# Editing a nanobody against a FlgN family protein

The target is a FlgN family protein from Thermoanaerobacteraceae.

Target sequence: MANSQKLVDVLRGETEIYKVLLDLAIKKTDIIIAGKIKELDEIVQIEKQLIKKLMELEEQREDILEKIDIEGKMTITDLIESISSEEAENLKDIKYNLTNILKELEERNKLNAALIEQALEYVNYSIQTISSALESDDGVYGNNGNIKKYTSLIDKKA

Starting nanobody, numbered sequentially: EVQLLESGGGLVQPGGSLRLSCAASGRTFSIQAMGWFRQAPGKGREFVATILVRIDFIYYGDSVKGRFTISRDNSKNTAYLQMNSLRAEDTAVYYCAAAVGGPGTMTKPESYDYWGQGTQVTVSS

Computed backbone of the complex, before any changes:
Amino acid sequence: MANSQKLVDVLRGETEIYKVLLDLAIKKTDIIIAGKIKELDEIVQIEKQLIKKLMELEEQREDILEKIDIEGKMTITDLIESISSEEAENLKDIKYNLTNILKELEERNKLNAALIEQALEYVNYSIQTISSALESDDGVYGNNGNIKKYTSLIDKKA
Amino acid sequence: EVQLLESGGGLVQPGGSLRLSCAASGRTFSIQAMGWFRQAPGKGREFVATILVRIDFIYYGDSVKGRFTISRDNSKNTAYLQMNSLRAEDTAVYYCAAAVGGPGTMTKPESYDYWGQGTQVTVSS
């Protein structure tokens, strides 16, 4: 009874943290597209602190589940079948909400990761284009290594 | 609707301390975040600190981390900003803000739905 309510409270806390993480992930998409690197770094720092708090709640949840199921093999679904109808209904609502939020968060994180990879490819292409233009303007031909090209151009022009 | 009233501003010497208060009234149970922003003359609003009330998550701006402490008293619907080791660059009008929706980008003014009128803090040697 008391352990079941403590579990509900912890899961509600985790749900609230995931809601904030989802909202941040949605805002991150626009920031990545706009190339606002300082704002992206700020969001990442907030996410790190939220994830730390989430891990603390996850540890509390695992401790509570150990008191209910010594072998630690019980799922939330198993617990719902074994407790009162009121507590079971609360856990069912939490499970539904968490599942939906986690799905949305996963999809958004995949999108954001793909957008970051695209942005990095564009930056790498731009660096190589500039390096090649500097070599052509100077009349100097170097090897294909980016670091070697930059160093050679700087030394010869200096 | 939520109303916010700041208090505690004033004149203080460098190295001194002040404690700001922000009392919320109205539909206060709907508040999900309370935060502080500040605005120096000729500048935009700078994020200072916020607390997400439902999970007691606190986040500070880089310029005040380690010197300022945000807290709240749920029984009074009041947020506090304890400001220690004050510097001249802390001189600004300090605004309390509250969000009733998700405060995702909690460091941005547009994430907050309600604002106080502001209280002046002046740090002068």

All structures and binding effects here are computed, based on how a model judged each interface, and none was measured.

## 1. Positions 57 and 59

The first variant made two CDR2 edits, F to S at position 57 and Y to M at position 59. By the model's reckoning, it bound far more weakly than the starting design.

F57 had rested against the target's Q49, L50 and K53, and Y59 against I46 and Q49. Without these rings, the model could not place the binder reliably. Lost aromatic surface is a plausible cause, though neither edit was tested alone.

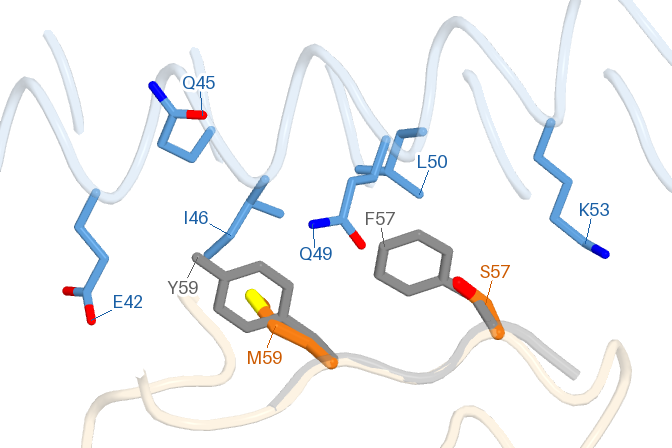
F to S at position 57 and Y to M at position 59, laid onto the earlier pose near target I46, Q49 and L50, with old side chains gray, new ones orange and target residues blue. Here and below, any dashes link polar atoms that lie close in one sampled model; the discussion ignores those that don't recur across predictions.

## 2. Positions 104 and 108

In CDR3, G to Y at position 104 came with K to H at position 108. The pair was predicted to reduce affinity sharply.

G104 had made a backbone hydrogen bond to the target's D23, and K108 a salt bridge with E39. No dependable complex emerged. Tyrosine may have crowded the loop, while histidine, being mostly uncharged, is a poor substitute in a salt bridge.

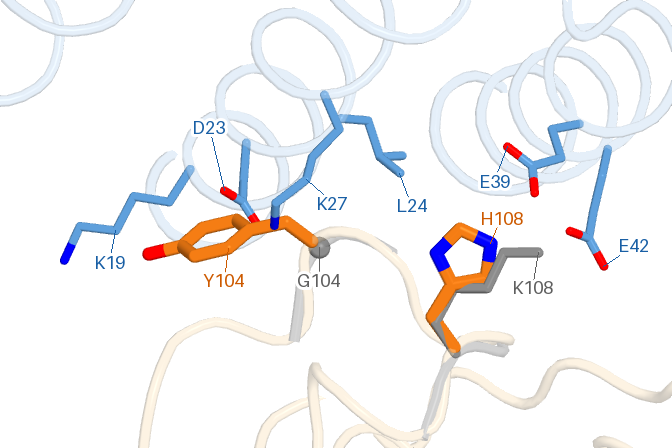
G to Y at position 104 and K to H at position 108, laid onto the earlier pose near target D23 and E39.

## 3. Position 105

With T to S at position 105, the model expected the target to be held much more weakly.

T105, in CDR3, had only grazed the target's L24, K27 and I43, yet removing its methyl group left the binding pose uncertain. Such light contacts don't explain so large a drop.

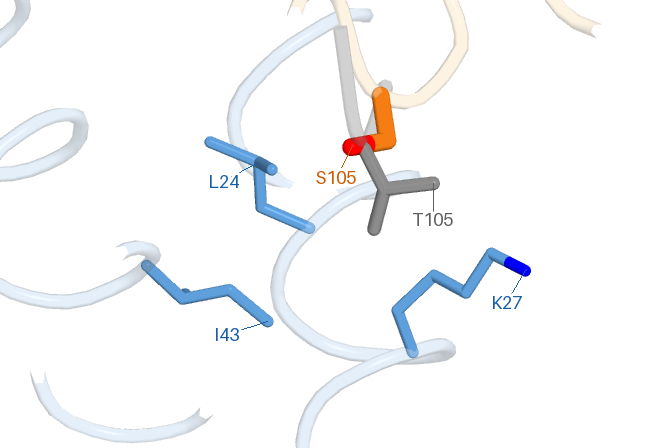
T to S at position 105, with target L24, K27 and I43.

## 4. Position 106

Introduced into the current lead, still the starting design, M to V at position 106 produced a large predicted loss in binding.

M106 had lain against the target's I46, and the valine variant had no trustworthy pose. Valine is also hydrophobic, but it is shorter and branches next to the backbone, so it may have lacked methionine's reach and flexibility.

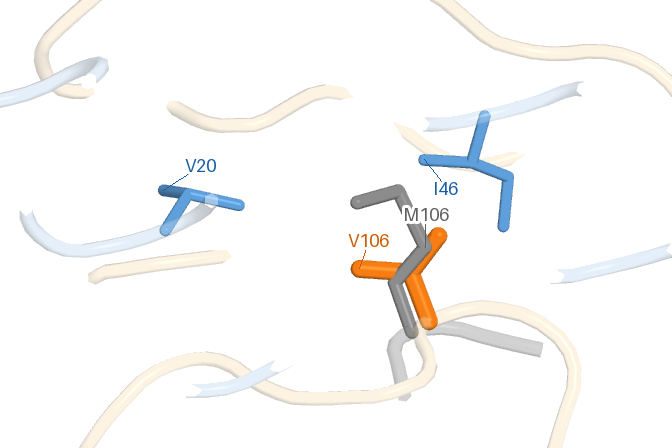
M to V at position 106, with target V20 and I46.

## 5. Positions 53 and 105

Following V to P at position 53 and T to S at position 105, modelled binding was far worse than the current lead's.

The binder's V53 had no consistent target contact, and T105 only marginal ones. The complex was again poorly defined. Proline could have distorted CDR2, but the serine edit had caused a large drop alone, so proline's share is unknown.

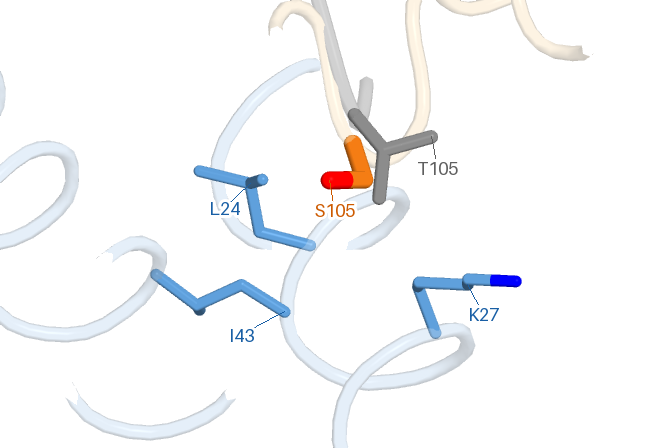
T to S at position 105, one of this variant's edits, with target L24, K27 and I43.

## 6. Positions 54 and 103

For R to P at position 54 with P to R at position 103, we'd expect much weaker binding than the current lead's.

R54 had formed a salt bridge with the target's E16, while P103 just brushed D23. The model found no convincing arrangement for the variant. The edits removed that charge pair and altered backbone rigidity in both CDR2 and CDR3, and either effect could have mattered.

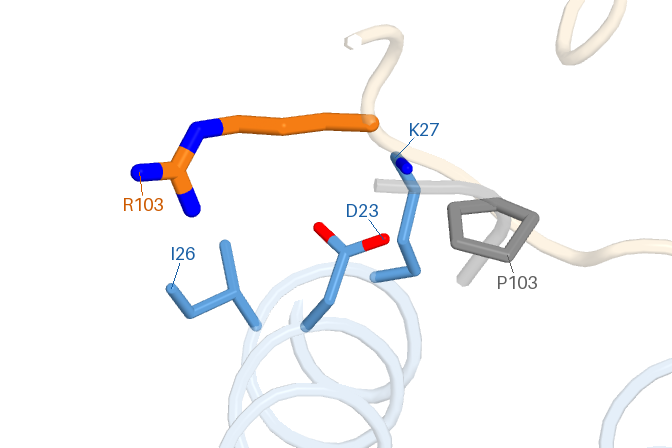
P to R at position 103, laid onto the earlier pose near target D23, I26 and K27.

## 7. Positions 59 and 106

This variant combined Y to D at position 59 with M to I at position 106. The model rated it a weaker binder than the current lead.

Both original residues had contacted the target's I46, but the binder now sat differently. D59 made a salt bridge with the target's K27 while lying near the like-charged D23, and I106 only skimmed K19, V20 and D23. A charge pair with repulsion next door probably could not replace the lost hydrophobic contact.

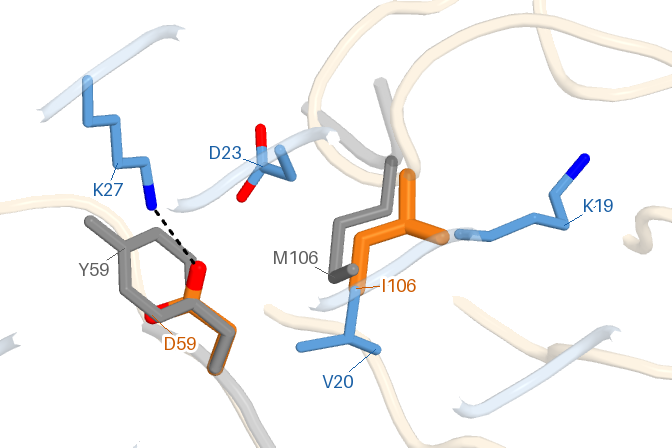
Y to D at position 59 and M to I at position 106, with the old binder laid onto the new pose near target K19, V20, D23 and K27.

## 8. Positions 53 and 104

Next came V to L at position 53 and G to D at position 104. Together they enhanced predicted affinity, and this variant became the current lead.

D104 formed a salt bridge with the target's K19, replacing glycine's backbone hydrogen bond to D23. L53, like the valine before it, made no lasting target contact. The pose shifted, bringing the binder's R54 against R12 and G13, and I55 against G13. Meanwhile, L52 loosened from the target's V20, and F57 left Q49 and K53.

An acidic side chain suits the neighboring lysine, but leucine may have helped by reshaping CDR2, so the gain belongs to the pair.

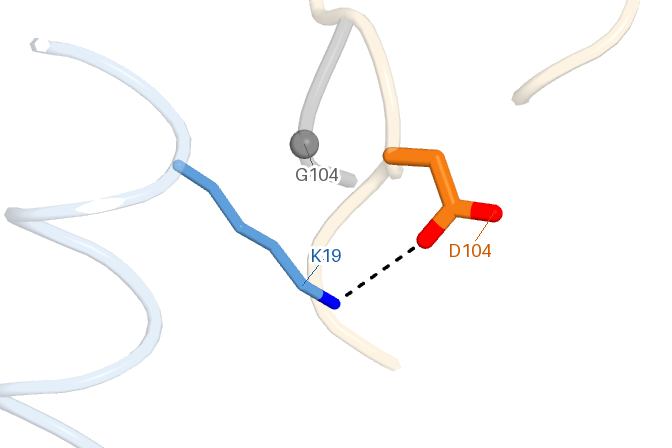
G to D at position 104, with the old binder laid onto the new pose near target K19.

## 9. Positions 52 and 56

With L to W at position 52 and D to Y at position 56, the target was predicted to be held far less tightly.

L52 had been in light contact with the target's E16 and V20, and D56 had made a backbone hydrogen bond to K53. The variant could not be positioned with any certainty. The added bulk may have been too much for CDR2.

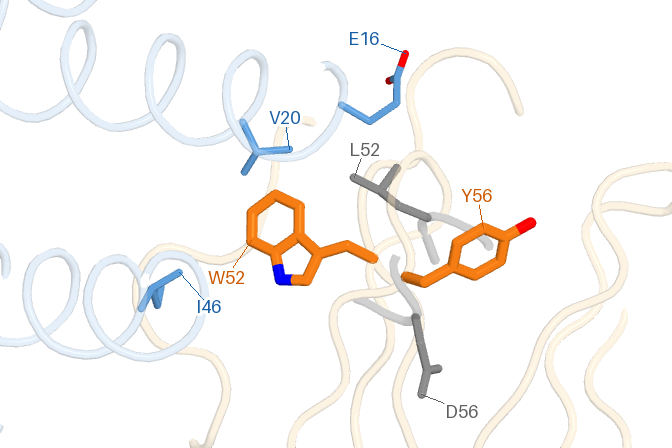
L to W at position 52 and D to Y at position 56, with target E16, V20 and I46.

## 10. Position 106

On the current lead, M to F at position 106 produced a steep loss in computed binding.

In the shifted pose, M106 had leaned on the target's V20 and made a backbone hydrogen bond to D23. F106 kept the V20 contact but lost that bond, and the binder's Y59 lost its hydrogen bond to K27. The rigid ring probably disturbed the local fit. Along with the valine and isoleucine variants, this suggested that hydrophobicity alone was not enough here.

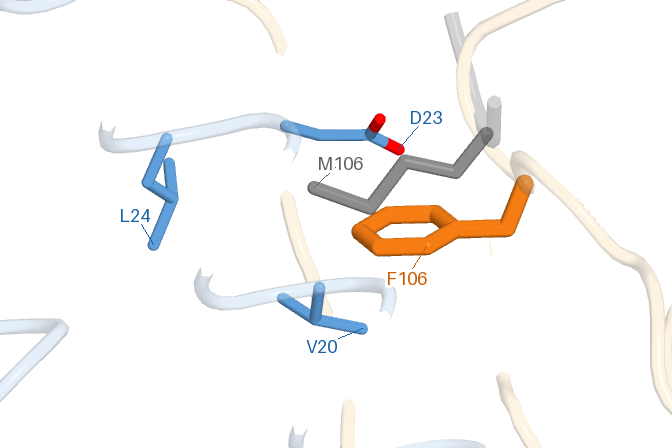
M to F at position 106, with target V20, D23 and L24.

## 11. Position 102

After G to L at position 102, predicted binding was about as good as the current lead's, and the edit was not kept.

G102, in CDR3, had made only glancing contact with the target's E16 and K19, whereas L102 settled against V20, D23, L24 and K27. As the pose shifted, the binder's I55 picked up V20, F57 picked up Q49 and Y59 picked up E42. However, R54 left R12 and G13, and I55 also left G13. The gains and losses apparently canceled out.

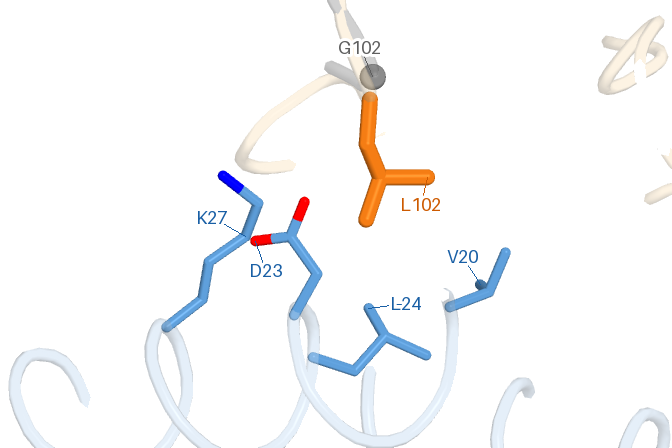
G to L at position 102, with the old binder laid onto the new pose near target V20, D23, L24 and K27.

## 12. Positions 54 and 55

For R to E at position 54 with I to F at position 55, expected binding fell far below the current lead's.

R54 had lain along the target's R12, G13 and E16, pairing with E16 despite the like charge of R12. I55 had fitted against G13, E16 and I17, with a backbone hydrogen bond to K53. No reliable pose remained. Glutamate might have suited R12 but would repel E16, and phenylalanine may have been too large for its spot.

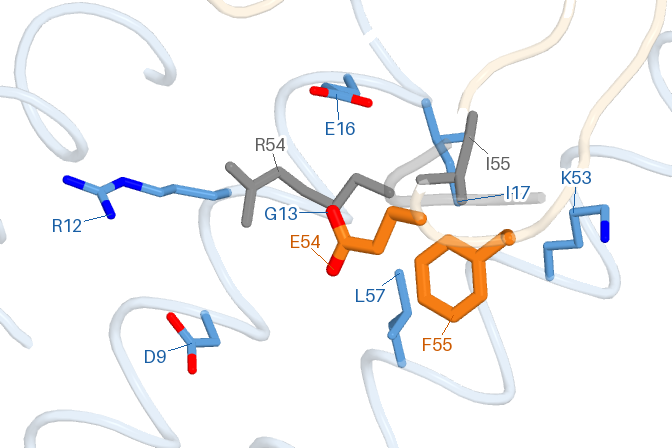
R to E at position 54 and I to F at position 55, laid onto the earlier pose near target R12, G13, E16 and I17.

## 13. Positions 57 and 59

This variant carried F to W at position 57 and Y to L at position 59. The model judged it a much weaker binder than the current lead.

F57 had covered the target's V20, I46 and L50, while Y59 lay against L24 and I46 and hydrogen-bonded to K27. The variant's placement was uncertain. Tryptophan may have overfilled the hydrophobic patch, and leucine lacks the hydroxyl that can bond to a lysine.

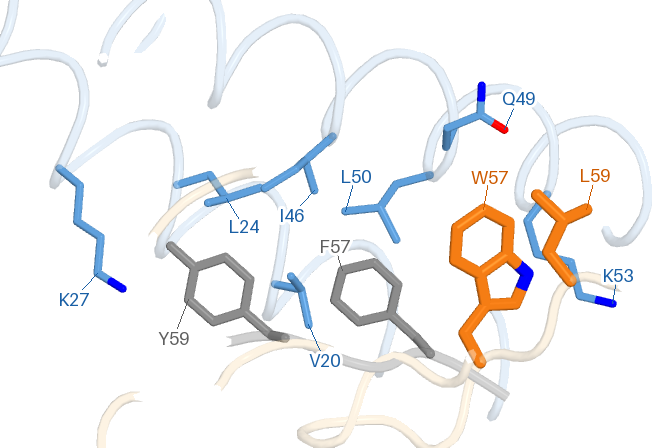
F to W at position 57 and Y to L at position 59, with target V20, L24, K27, I46 and L50.

## 14. Position 32

The CDR1 edit Q to Y at position 32 greatly reduced predicted affinity.

Q32 had no persistent contact with the target, yet the tyrosine variant gave no credible complex. The contacts don't account for this, though an effect on neighboring loops is possible.

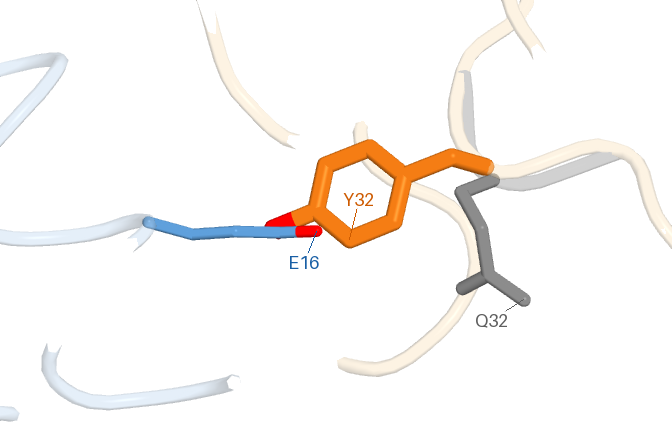
Q to Y at position 32, laid onto the earlier pose near target E16.

## 15. Position 52

With L to F at position 52, the modelled hold on the target was far weaker.

L52 had only brushed the target's E16 and V20, but with phenylalanine the model could not settle on a pose. This echoed the earlier tryptophan variant, now without a second edit, and suggested little room for a ring here.

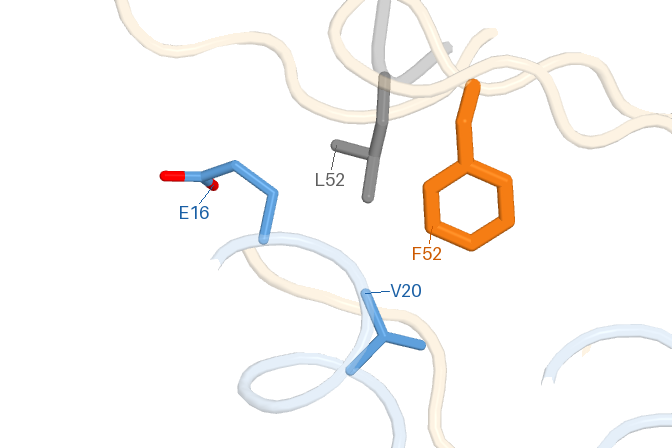
L to F at position 52, with target E16 and V20.

## 16. Position 105

Introduced into the current lead, T to S at position 105 produced a gain in predicted binding, and the edit was kept.

T105 had rested against the target's D23, and S105 hydrogen-bonded to it. The same edit had been very damaging in the starting design, where this residue sat near L24, K27 and I43. The shift that came with L53 and D104 probably put the smaller side chain where its hydroxyl could engage the aspartate.

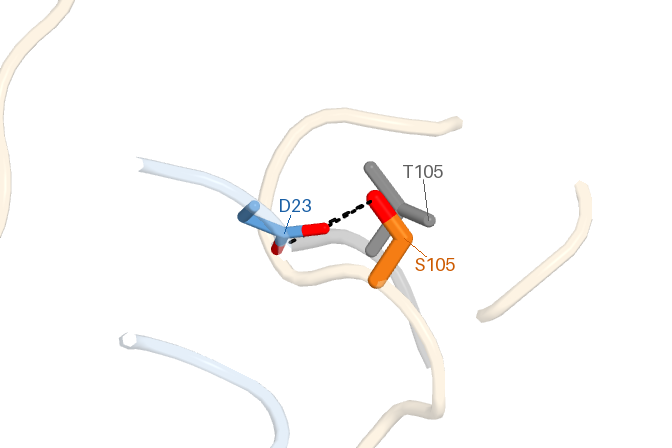
T to S at position 105, with target D23.

## What this target wants from a binder

The best design combined V to L at position 53, G to D at position 104 and T to S at position 105, and was predicted to bind far better than the start, with a confidently modelled interface.

Final sequence: EVQLLESGGGLVQPGGSLRLSCAASGRTFSIQAMGWFRQAPGKGREFVATILLRIDFIYYGDSVKGRFTISRDNSKNTAYLQMNSLRAEDTAVYYCAAAVGGPDSMTKPESYDYWGQGTQVTVSS

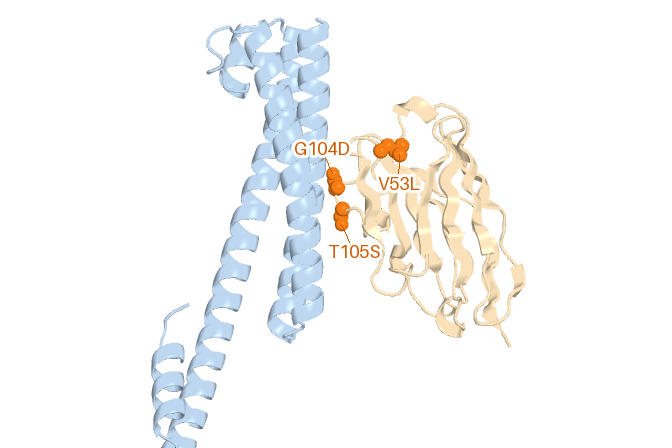
The whole final complex, with the target pale blue, the binder pale orange and side chains that differ from the start as orange spheres.

The predictions favor a binder that covers the target's hydrophobic helical surface and matches the charges around it. In CDR2, that means an aliphatic I55 against G13 and I17, an aromatic F57 over V20, I46 and L50, and Y59 against L24 and I46, with a hydrogen bond to K27. A positive R54 pairs with the target's E16, and positions 55 and 56 make backbone bonds to K53.

In CDR3, they favor an acidic D104 for the target's K19 (tested only alongside L53), a small hydroxyl-bearing S105 for D23 in this pose, and a flexible M106 against V20 and D23. Framework residues D62 and K65 also formed salt bridges with the target's K27 and E42, although D62 lay near the like-charged E39 and neither was edited.

The predictions argue against aromatic rings at binder positions 32, 52 and 106, and against shortening M106 to a branched residue. Replacing R54, I55, F57 or Y59 also looked costly, though these were only changed in paired edits. Extra contacts need not help if they displace existing ones, and an edit's value can reverse when the pose shifts.